Biochemist: The target is a putative secreted protein from Ixodes ticks: MENLLPFLLVYIAVCGSVANAQLLSYNTSHTYLEQALRRFVEYYRLDPMTLPNVNQSFERRVFFTRFRGQATLTNGSLVGLSTVHRTEYFHFSATRKGIYVHADFGAGPLQLLYAGDVTLIGMTYAVDVVIAIQKIRVILEVVE

The starting design is a 64-residue minibinder: MKRIIITITVTIPDDDEEEEVEATFIIESPDGDPDNIKITITISGKDNPKLQLVAILLLKYYRN

Where do they meet?

Structural biologist: The binder's first strand pairs with the target strand running through Q134 to V143, while its helix rests against target residues including P52, L73, L112 and Y114. All structures and outcomes here are computed, with no experimental check.

Biochemist: In the first trial, does E18N/L57A make the binder a weaker or stronger partner?

Structural biologist: Neither, by prediction, so the starting design stays. N18 still hydrogen-bonds to target Q134. On the helix, L57 touches target P52, L112 and Y114, whereas the small alanine reaches only Y114. New contacts elsewhere, with target L4, F7 and V54, may compensate.

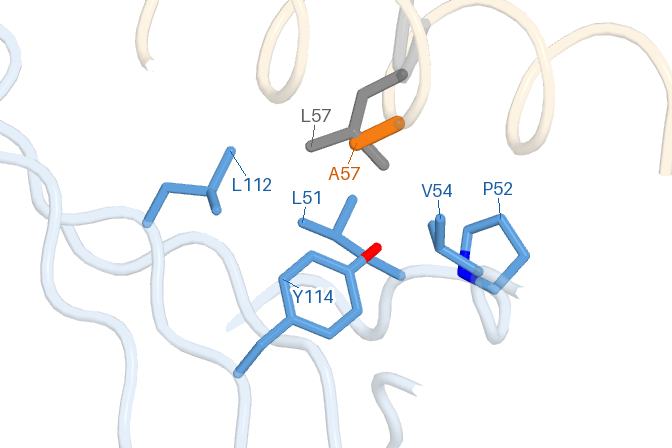
L57A near target P52, L112 and Y114, with the old side chain gray, the new one orange and target residues blue. Dashes in these pictures mark polar contacts in a single prediction; a bond that most other predictions lack is treated as absent in the text.

Biochemist: Would you anticipate weaker binding from R3H/I6K/T7S?

Structural biologist: Yes, weaker binding is predicted, and no reliable pose emerges. R3 and T7 normally pair with the target's backbone, and I6 lies against target L5 and L140. A charge in that greasy spot is a plausible culprit, though nothing isolates it.

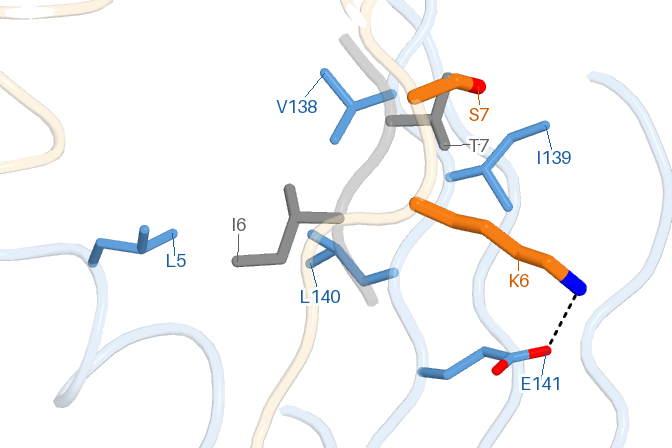
I6K and T7S beside target L5, I139 and L140.

Biochemist: How would I5T/T9I/P13E change engagement with the target?

Structural biologist: It strengthens the modelled engagement and becomes the best design so far. Positions 5 and 9 keep their backbone hydrogen bonds to target E141 and R137. E13 adds one to target A132, perhaps because it has the backbone NH that proline lacks. Binder I12 also gains target I133, but the mutations can't be credited separately.

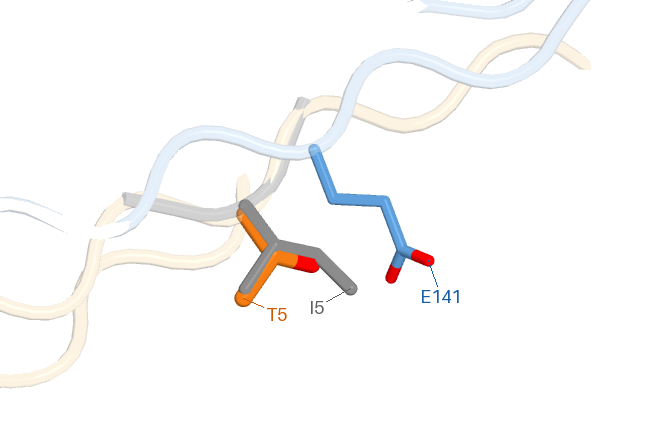
I5T beside target E141.

Biochemist: Is the I8W/L57M variant a weaker or stronger partner?

Structural biologist: Weaker, the prediction suggests. W8 keeps target V138 and adds I136, but M57 trades target P52 and Y114 for L51, retaining L112. Binder K60 also leaves target V54, so the bulkier ring or the flexible methionine may unsettle the helix.

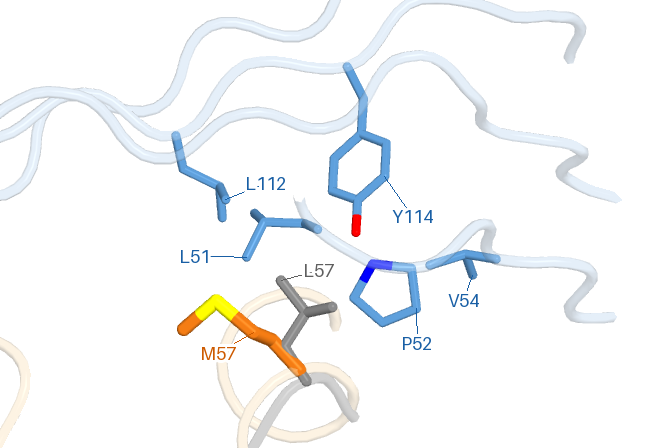
L57M among target L51, P52, L112 and Y114.

Biochemist: Should P49R/I56Y bind less well than the best design so far?

Structural biologist: Yes, it is expected to. Replacing the helix proline with arginine puts a positive charge close to target R60, which probably repels it. Y56 also shifts from target Q56 to V54, and binder K60 loses its contact there.

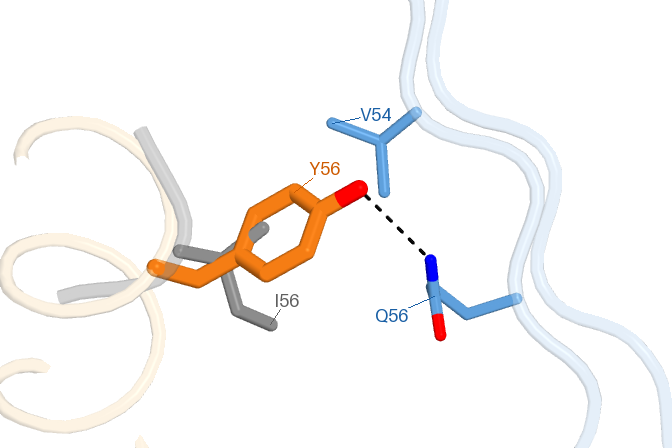
I56Y near target V54 and Q56.

Biochemist: What does K2L/V21L do to engagement?

Structural biologist: Predicted engagement strengthens, and both mutations are carried forward. The contacts don't explain why. L2 gives up lysine's salt bridge to target E144 and only grazes the strand's end, while position 21, on the binder's second strand, has no lasting target contact before or after.

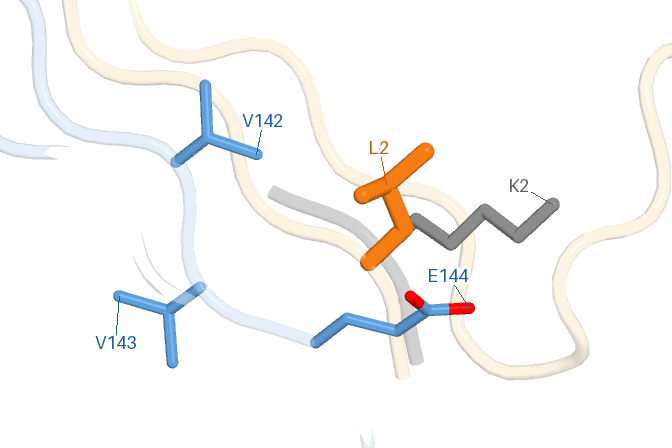
K2L beside target V142, V143 and E144.

Biochemist: Does M1F/I6V give a weaker or stronger partner?

Structural biologist: A weaker one, computationally. The binder's first residue only brushes target V143 and E144 either way. Valine, one carbon shorter than isoleucine, loses target L5 and merely skims V138, I139 and L140.

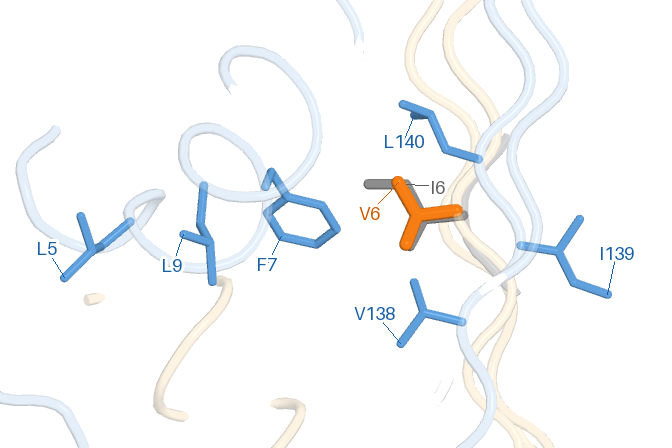
I6V near target L5, V138 and L140.

Biochemist: Would you expect M1A/L2M/I6V to bind less well than the best design so far?

Structural biologist: No, comparable binding is predicted, so it isn't kept. V6 again misses target L5, and A1 hardly touches anything, but M2 settles against target E144. That may offset the loss, or F1 may have been the earlier problem. Valine doesn't always carry a net cost.

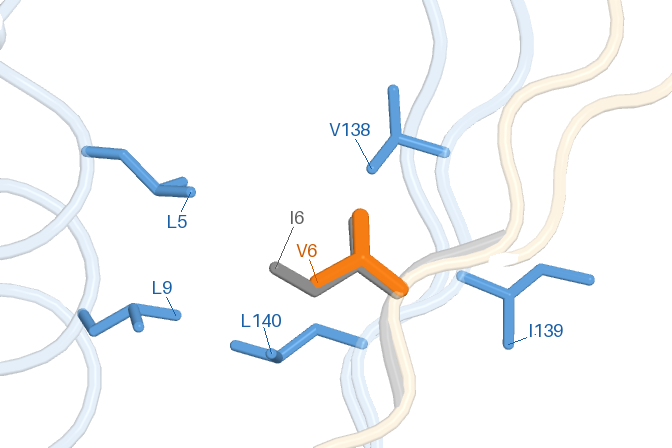
I6V with target L5, L9, V138 and L140.

Biochemist: How does T11G/L53M/Y61H affect engagement?

Structural biologist: It weakens in the model. G11 keeps its backbone bonds to target Q134 and K135 but has no side chain to lay against them, and glycine tends to loosen strands. M53 exchanges target V54 for V129 and I131, while H61 largely lets go of target M49. Binder E13 also loses its bond to target A132.

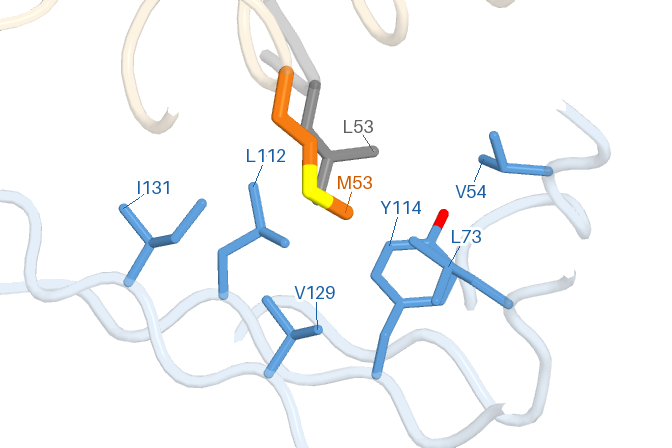
L53M among target V54, L73, Y114, V129 and I131.

Biochemist: Is L2K/L57F/Y61W weaker or stronger as a partner?

Structural biologist: Weaker, the prediction says. The restored K2 contacts target E144. F57 touches target L51 in place of P52, L112 and Y114, and W61 only grazes target N3 and M49. The larger rings may seat the helix poorly, and contacts from binder I12 and E13 disappear too.

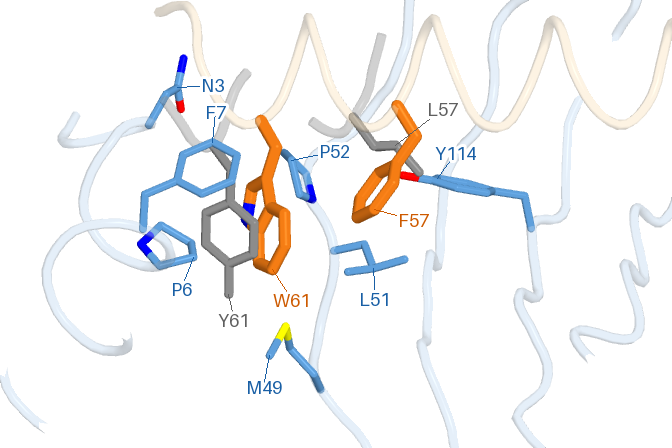
L57F and Y61W near target N3, M49, L51, P52 and Y114.

Biochemist: Would you anticipate poorer binding with M1Q/I6R/L53V?

Structural biologist: Yes, the predicted drop is large, with no dependable pose. Position 1 is peripheral, but arginine replaces the isoleucine touching target L5, and valine shortens the leucine that reaches target V54, L73 and Y114. This echoes I6K, although valine's poor helix propensity could also contribute.

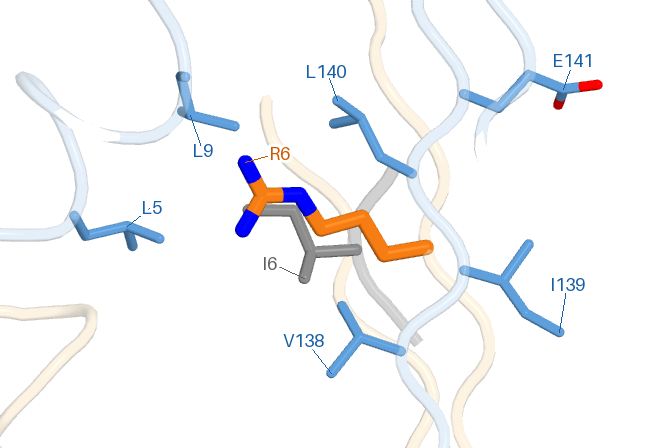
I6R near target L5, V138 and L140, with the variant laid onto the earlier design's pose.

Biochemist: How would E13N/K50T alter engagement?

Structural biologist: The computed engagement weakens. N13 loses the backbone bond to target A132 and most of the contact with Q134, so a backbone NH alone evidently isn't enough. T50 still touches target I131, as lysine does, but binder I12 no longer reaches it.

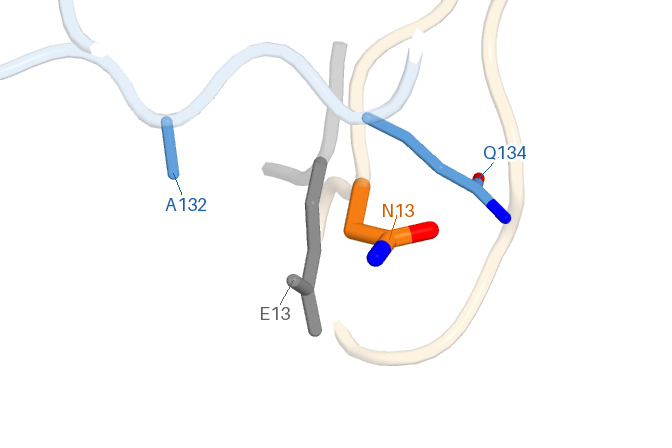
E13N beside target A132 and Q134.

Biochemist: Does T7Y/I9W make a weaker or stronger partner?

Structural biologist: Apparently neither, going by the prediction, so it isn't adopted. Both backbone pairings persist, with Y7 now lying against target I139 and W9 against target R137 and I139. This face of the strand seems to accept aromatic rings without rewarding them.

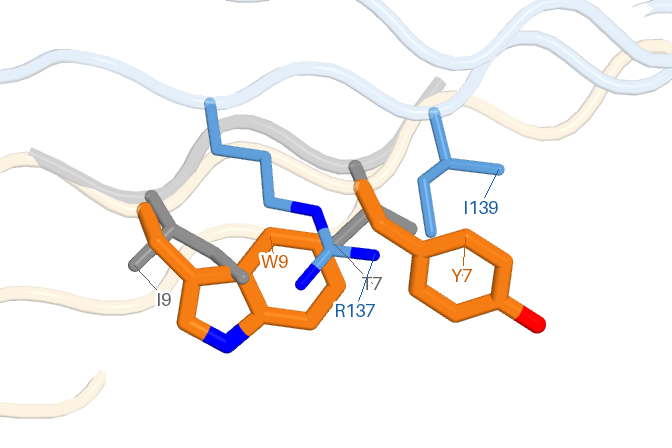
T7Y and I9W beside target R137 and I139.

Biochemist: Should I6W/Y61I bind less well than the best design so far?

Structural biologist: No, better binding is predicted, and it takes over as the best design so far. Where I6 touches target L5, tryptophan spans L5, L8 and L9 on the target's helix and V138 and L140 on its strand. I61 keeps tyrosine's contact with target M49. Filling that hydrophobic patch is the likelier explanation, though neither mutation is tried alone.

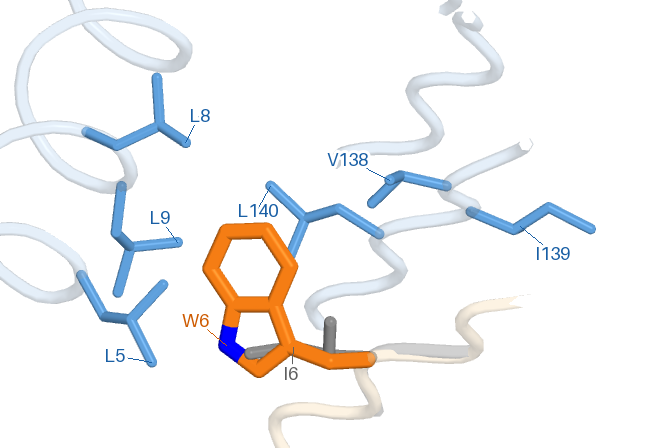
I6W among target L5, L8, L9, V138 and L140.

Biochemist: What happens to engagement with T11D/V54I?

Structural biologist: It is essentially unchanged in the model, so neither mutation is kept. D11 retains the backbone bonds and forms a salt bridge with target K135, but loses side-chain contact with Q134. Binder position 54 stays marginal near target L112, and I61 loses target M49. The gains and losses may cancel.

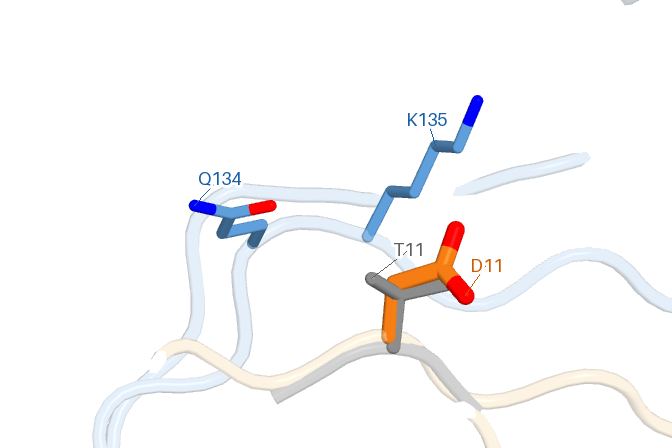
T11D beside target Q134 and K135.

Biochemist: Is the M1K/W6L/V10M variant a weaker or stronger partner?

Structural biologist: Much weaker, by prediction. K1 remains peripheral. L6 keeps target V138 and L140 and picks up F7, but loses L5, L8 and L9. M10 holds target I136 but loses I133, and binder I8 and I12 shed contacts too, suggesting poorer packing along the strand.

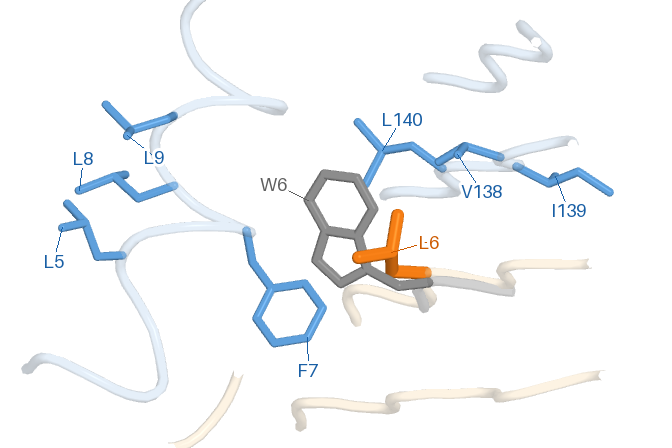
W6L near target L5, F7, L8, L9, V138 and L140.

Biochemist: Which design is best overall?

Structural biologist: The one carrying K2L/I5T/I6W/T9I/P13E/V21L/Y61I, with a confidently modelled interface and far better predicted binding than the start: MLRITWTIIVTIEDDDEEEELEATFIIESPDGDPDNIKITITISGKDNPKLQLVAILLLKIYRN

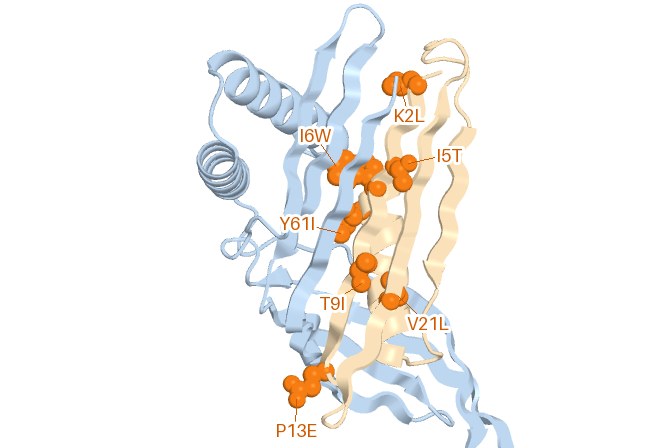
The final complex, with the target pale blue, the binder pale orange and side chains that differ from the start as orange spheres.

Biochemist: So what does this target want from a binder?

Structural biologist: The predictions favor a strand paired with the target's backbone from A132 to V143, through the binder's odd-numbered positions 3 to 13. Several of those tolerate varied side chains, though the best design has threonine at 11 and glutamate at 13. The other face should be hydrophobic, with isoleucine or valine at 4, 8, 10 and 12, and tryptophan at 6 bridging the target's helix and strand.

On the binder's helix, they favor medium-sized aliphatic side chains: leucine at 53 and 57 against the patch around target Y114, and isoleucine at 61 against target M49. Bearing in mind that the mutations come in groups, they argue against positive charge at 6 or near target R60, glycine at 11, and methionine or phenylalanine at 57. Extra aromatic contacts or a salt bridge along the strand bring no dependable predicted gain by themselves.